# A nanobody interface with a DUF393 domain-containing protein

The target is a DUF393 domain-containing protein from Actinomycetota, possibly a single domain of it, and the binder is a nanobody.

Target sequence: MLKPAWTLLYDSDCGFCKWIVSGLLVLDRERALVPSAIQSPEGAELLGDLDPAARLASVHLIAPDGERLSAGAVAAPLLRLLPGGSVPARAVARAPRLTGRAYQWVADHRTQISKAVPAAMKRRASARVQRAEAERAAPSRRR

Starting nanobody: DVQLQASGGGSVQAGGSLRLSCVASQNVEDFFETGWYRQVPGSQRERVALIIRDFINYAGSVEGRFTISRDNAKNSIYLQMNNLKPEDSAVYYCRAQFFGAYWGQGTQVTVSS

The two are predicted to dock like this:
Amino acid sequence: MLKPAWTLLYDSDCGFCKWIVSGLLVLDRERALVPSAIQSPEGAELLGDLDPAARLASVHLIAPDGERLSAGAVAAPLLRLLPGGSVPARAVARAPRLTGRAYQWVADHRTQISKAVPAAMKRRASARVQRAEAERAAPSRRR
Amino acid sequence: DVQLQASGGGSVQAGGSLRLSCVASQNVEDFFETGWYRQVPGSQRERVALIIRDFINYAGSVEGRFTISRDNAKNSIYLQMNNLKPEDSAVYYCRAQFFGAYWGQGTQVTVSS
């Protein structure tokens, strides 16, 4: 049985965001995630129900059936895709307000957190994300 | 499992108003996104209004005429539709995101000239 692909839409102008996506890709051993920049033509198509400001307001996750999840809503489904992630996904799902607050805190402080990440790591992360975006794009994601 | 119950549709003359309601089976405070979409037969659902995180976002065709709101005490999401036009005729769906996307059943809005 082919594993369906989930598209993770991220802000390509955000080094912290790319660093996070890079880490997720390292953990994603089943290659269930396909990264796609919000700014790309594919991103505009997949986020067609949102105007440009709303597209950049948060991270988005597109399920294989085309449904869009945004911001804190991505947490539990994203975790379930990773090795051992079902346990933390259940914990997250039991605390939606805390999950939303944690997401918002990280989003509000991403510049400060980013300063703690060495520039070389962010450049390496950006390169990994770009390679994965090119390599993991699957035709089944478009049906 | 999240259940959404939409109501408030009906027939109205152009220039009139309607208020759609959507009652949720759990606290609307827990949702990461709430909003309204509409669909004309043969077309894809289109966004009417969304509340995502910190902001409210309207389709350009309804901005200034429609207002989305939430009432946490009643677990409800509302769409106040003023100055209705025939092109607003559609089936309206409420939507919510928790850790999945959920849709209510549609409620028909018909605007006569």

The site comprises a loop and helix spanning target D49 to S58, a strand from E67 to S70, and a largely nonpolar helical surface that includes A73, A76, P77, V92, A93 and P96. Numbering is sequential along each chain and follows no antibody scheme.

All structures and binding effects described here are computed, and none has been measured. Each round mutates the reference, the best design so far, and is judged against it.

## Polar contacts of CDR2 and CDR1

In round 1, with N57Y, predicted binding weakens sharply. N57 in CDR2 hydrogen-bonds to target D51, whereas the tyrosine variant cannot be placed reliably. The large ring may not fit where the short amide does.

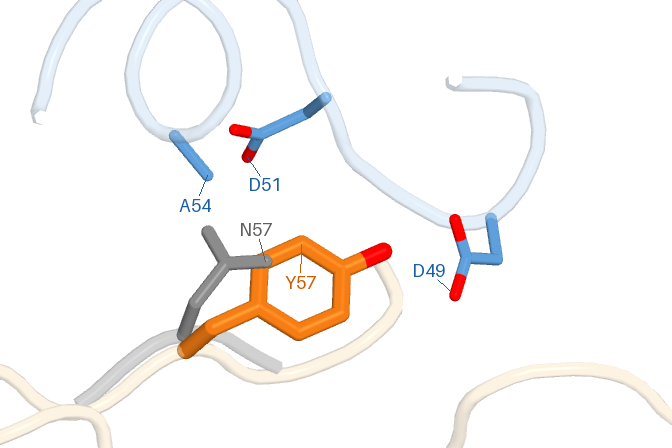
N57Y laid onto the earlier pose near target D49, D51 and A54, with the old side chain gray, the new one orange and target residues blue. Here and below, any dashes link polar atoms that lie close in one sampled model; some don't hold up in repeat predictions, and the text doesn't count them.

Round 2 assesses D30Y, and the variant is predicted to bind far less strongly than the reference. D30 in CDR1 rests against target P96 and forms a salt bridge with target R97. Tyrosine removes that complementary charge, which may explain why no dependable pose emerges.

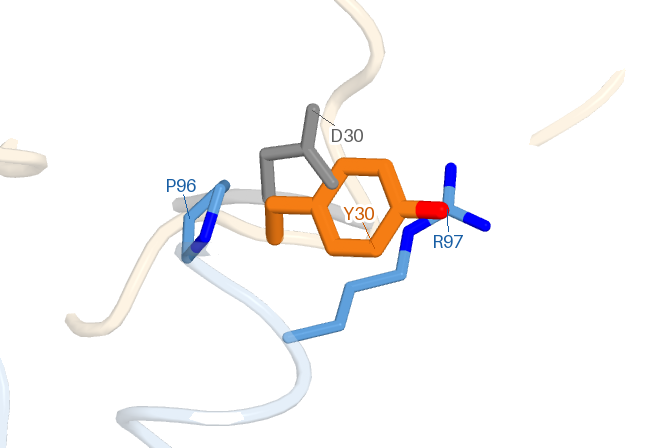
D30Y superimposed on the earlier pose beside target P96 and R97.

## CDR3 along the helices and strand

Bearing F98L in round 3, the binder is expected to bind more strongly, and the mutation is kept. Both side chains contact target P96. Binder W103 gains packing against target E67, while binder R53 and F55 lose theirs against target A71 and A54. These shifts do not clearly explain the gain.

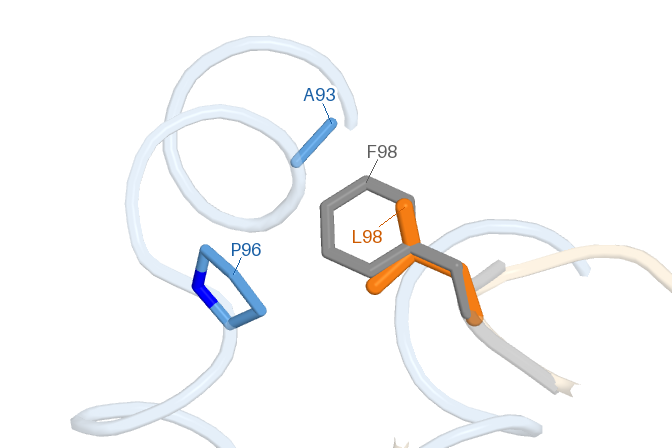
F98L beside target A93 and P96.

With Q97V and G100A in round 4, predicted binding improves, and both join the reference. Binder Q97 hydrogen-bonds to the backbone of target R68 and S70 and lies against L69 and A73; valine only grazes the latter pair. Binder position 100 brushes target L69 as either glycine or alanine. Framework R47 gains a salt bridge with target D51, which may offset the lost bonds, but neither mutation can be credited alone.

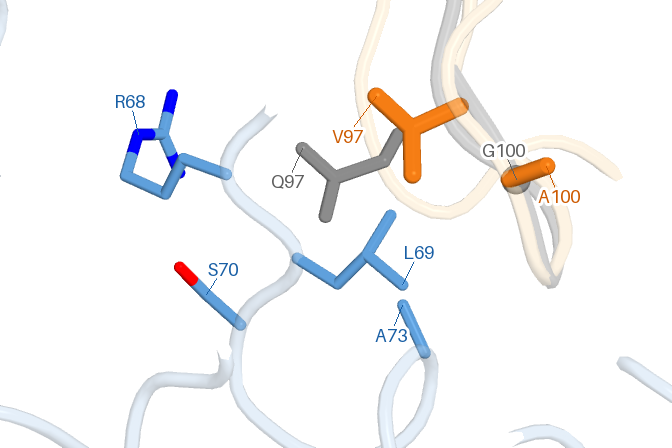
Q97V and G100A with target R68, L69, S70 and A73.

Round 5 examines R95E, which is modelled as binding far more weakly than the reference. Binder R95 pairs with target E67 and hydrogen-bonds to the backbone of target R68, despite that residue's like charge. The variant has no reliable pose, plausibly because glutamate turns attraction to E67 into repulsion.

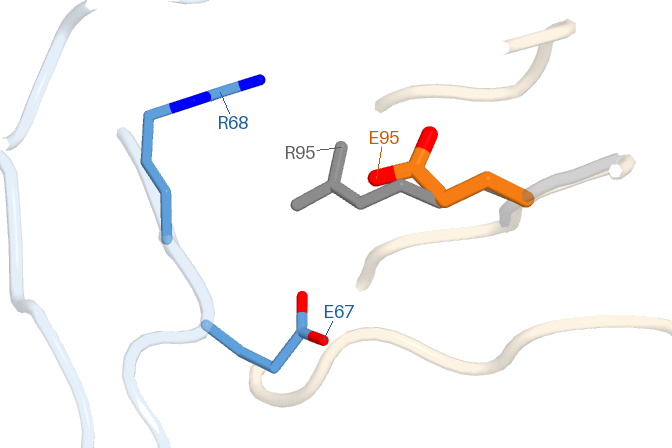
R95E laid onto the earlier pose beside target E67 and R68.

## The helical face and its flanks

Carrying F32L in round 6, the binder has much lower predicted affinity. F32 in CDR1 covers target G72, A73 and P96, whereas leucine reaches only A73. Three polar links also disappear: binder E33 to target R68, binder Y37 to target D49, and binder R47 to target D51. A broad ring seems better suited to this surface of small residues.

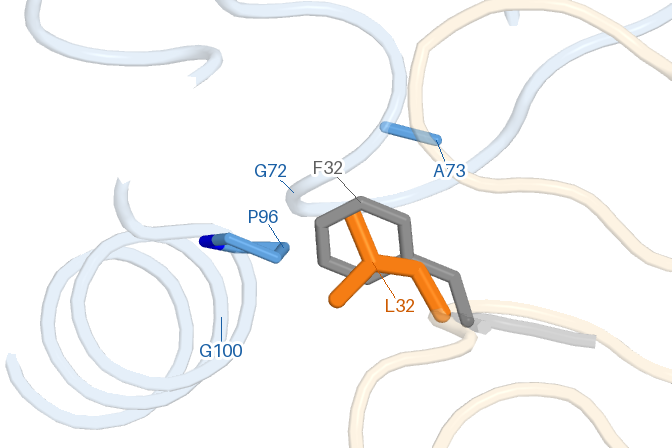
F32L with target G72, A73, P96 and G100.

With N57G, A100S and A101P in round 7, computed binding falls steeply. Glycine loses the bond to target D51, serine loses the light touch on target L69, and proline retains alanine's contact with target E67. Despite new contacts elsewhere, the same three polar links break. The contributions of the mutations cannot be separated.

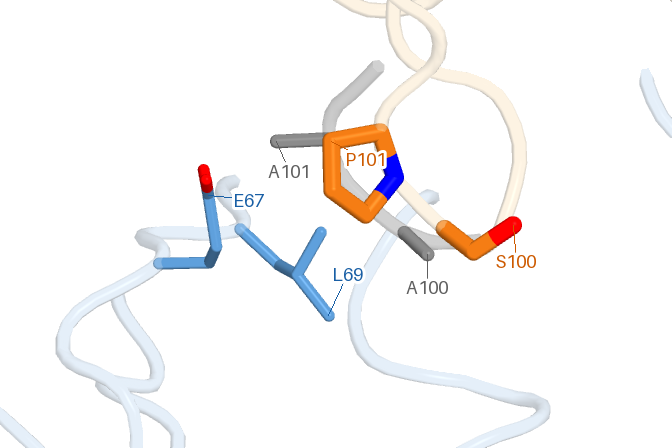
A101P and A100S near target E67 and L69.

Round 8 tests F32Y, and predicted binding is far weaker than that of the reference. Tyrosine keeps target G72 and A73, trades packing on P96 for target G100, and hydrogen-bonds to the backbone of both P96 and G100. Binder N57 meanwhile loses its bond to target D51. The hydroxyl may shift the ring at a cost its new bonds cannot repay.

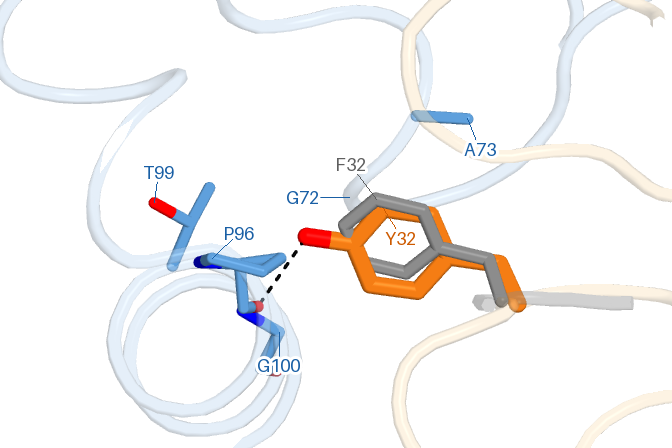
F32Y among target G72, A73, P96, T99 and G100.

Bearing F99T in round 9, the binder is expected to bind much less strongly. F99 in CDR3 nestles among target A73, A76, P77, V92, A93, P96 and T99. Threonine retains only A93, and the polar links lost in round 6 are lost again. A small polar side chain probably leaves this hydrophobic pocket unfilled.

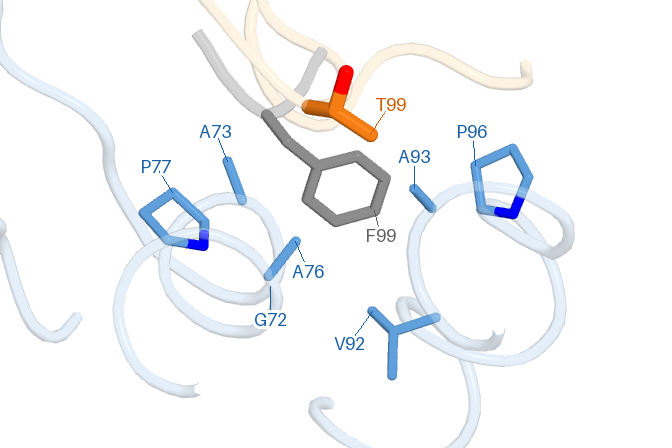
F99T with target A73, A76, P77, V92, A93 and P96.

With F32W and V97S in round 10, modelled binding weakens greatly. Tryptophan extends to target A71, G100 and Y103 but leaves P96, while serine grazes only target L69. The salt bridge from binder R47 to target D51 also goes. A wider footprint is thus no guarantee of benefit, although either mutation could be responsible.

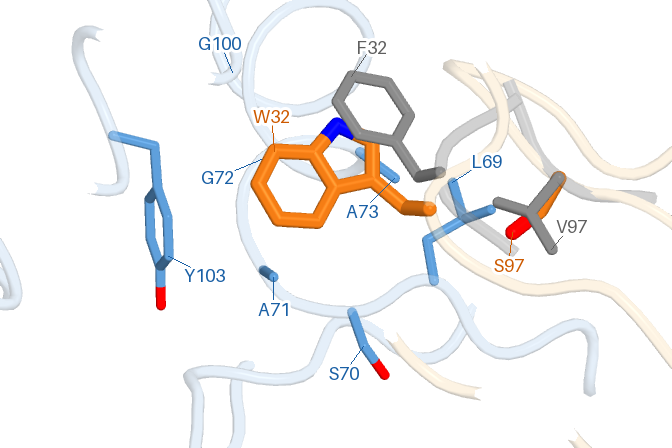
F32W and V97S with target L69, A71, G72, A73, G100 and Y103.

Round 11 assesses N57V, which is predicted to bind far less strongly than the reference. Valine cannot reproduce the side-chain hydrogen bond to target D51 and makes no lasting contact. The polar links lost in round 6 also vanish here, suggesting that asparagine helps to seat the binder against the target loop.

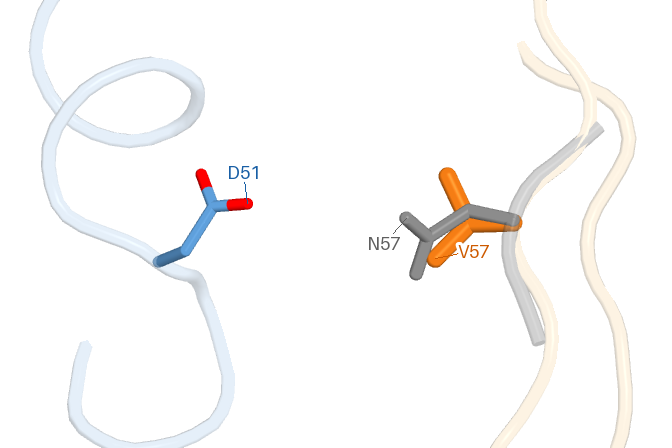
N57V beside target D51.

Carrying the reversion L98F in round 12, the binder has much lower computed affinity. Either residue lies against target P96, so the contacts do not explain the difference, but its direction agrees with round 3.

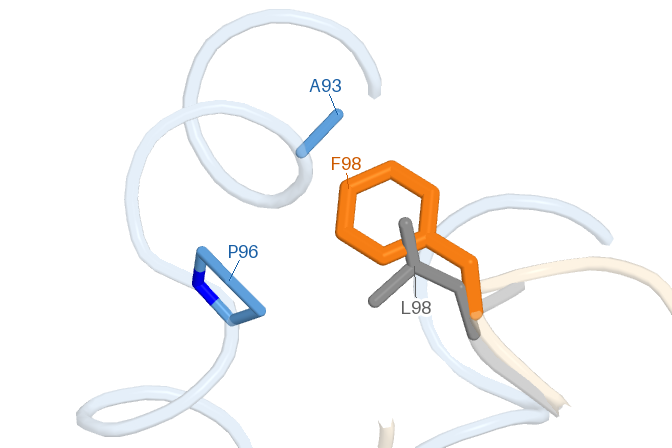
L98F beside target A93 and P96.

With F32V and F99I in round 13, predicted binding drops sharply. In the reference both rings meet target A73 and P96, while the variant yields no trustworthy pose. Both replacements are nonpolar, so hydrophobicity without the size and shape of the rings appears insufficient.

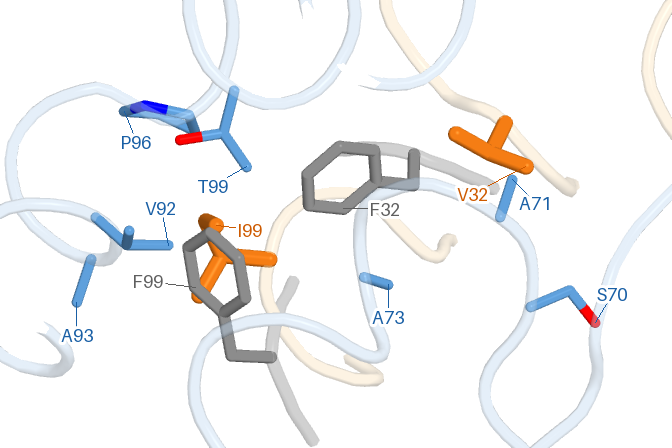
F99I and F32V near target A71, A73, V92, A93, P96 and T99.

## The CDR2 surface and neighbouring loops

Round 14 combines L50Y, I52L and R53L, giving a variant predicted to bind more strongly, which becomes the reference. The original CDR2 residues only skim the target. Binder Y50 now packs against target L50 and A54 and hydrogen-bonds to both the backbone and side chain of D51. Binder L52 meets target L50 and S70, and binder L53 meets target A57 and A71.

Nearby, binder F55 gains packing against target A53 and A54, as does binder N57 against target D51. Closer nonpolar contact, with a hydroxyl to serve the aspartate, probably underlies the gain, which belongs to the mutations as a group.

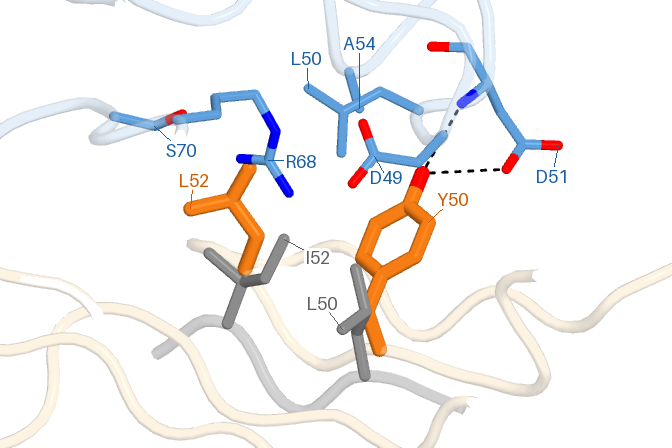
L50Y and I52L with target D49, L50, D51, A54, R68 and S70.

Bearing F32I, E33L and R95D in round 15, the binder is expected to bind far less strongly. The mutations remove the ring over target G72 and A73, the acid paired with target R68, and the base paired with target E67. No reliable pose results. Repulsion between binder D95 and target E67 would be consistent with round 5, but is not isolated here.

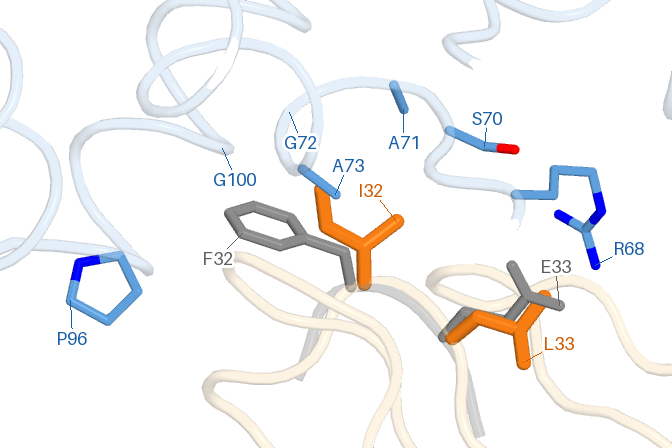
F32I and E33L laid onto the earlier pose near target R68, G72, A73 and P96.

With F55W in round 16, predicted binding weakens. Tryptophan touches target A53, A54 and A57 just as phenylalanine does, while binder L53 loses contact with target A57. The larger ring may crowd its neighbour without reaching anything new.

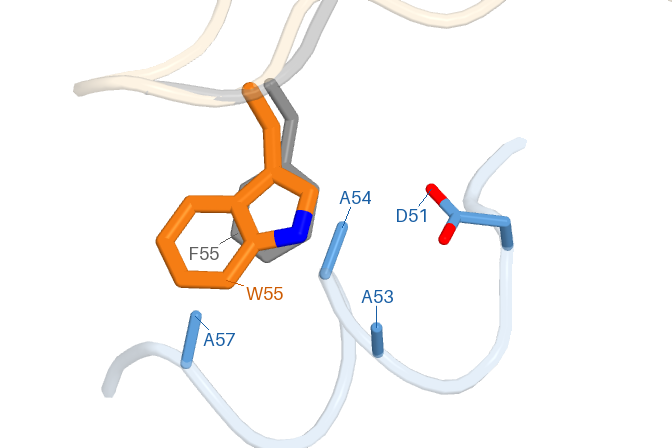
F55W with target D51, A53, A54 and A57.

Round 17 examines L98V in CDR3, which is modelled as binding about as strongly as the reference, so leucine stays. Valine only brushes target A73 and P96, where leucine packs against P96. Binder N57 also loses its hydrogen bond to target D51, suggesting that this bond is dispensable in this background.

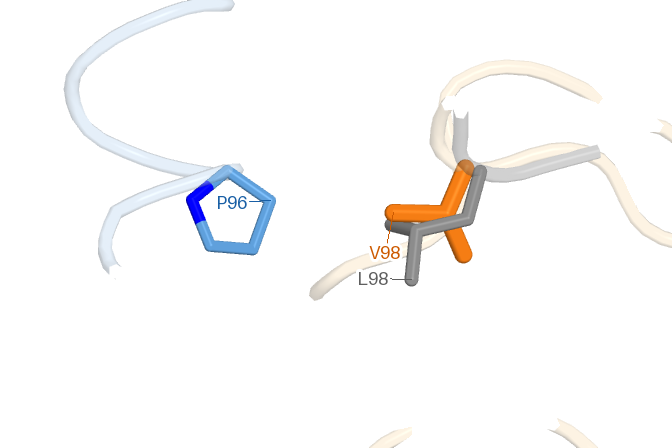
L98V beside target P96.

## What the target asks of a binder

The best design is that of round 14, which carries L50Y, I52L, R53L, Q97V, F98L and G100A. It is predicted to bind far more strongly than the starting nanobody, and its interface is modelled with confidence.

Final sequence: DVQLQASGGGSVQAGGSLRLSCVASQNVEDFFETGWYRQVPGSQRERVAYILLDFINYAGSVEGRFTISRDNAKNSIYLQMNNLKPEDSAVYYCRAVLFAAYWGQGTQVTVSS

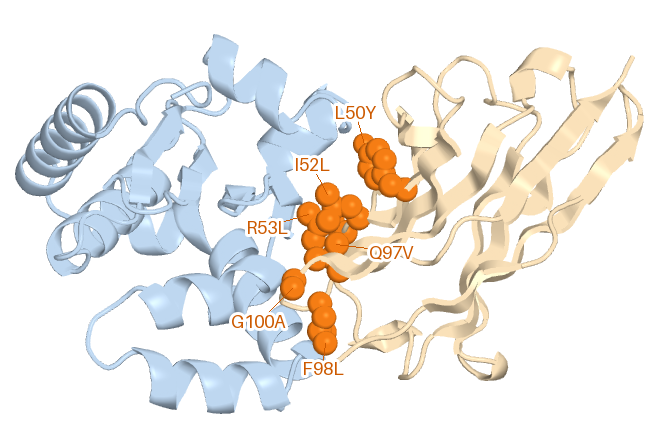
The final complex, with the target pale blue, the binder pale orange and side chains that differ from the start as orange spheres.

On the helical face, the predictions favor phenylalanine at binder positions 32 and 99, with leucine or valine at 98. Along the strand they favor complementary charges, with binder R95 facing target E67 and binder E33 facing target R68, although E33 is never mutated alone. Binder V97 and A100 are favored as a pair.

Around target L50 to A57, the preferred CDR2 combines Y50, L52 and L53 with F55 and N57, offering nonpolar surface to the leucine and alanines and hydrogen-bond donors to D51.

In the binder, the predictions argue against an acid at 95, a small polar residue at 99, tyrosine at 30, tyrosine or valine at 57, phenylalanine at 98 and tryptophan at 55. At position 32, they disfavor even conservative changes to leucine or tyrosine.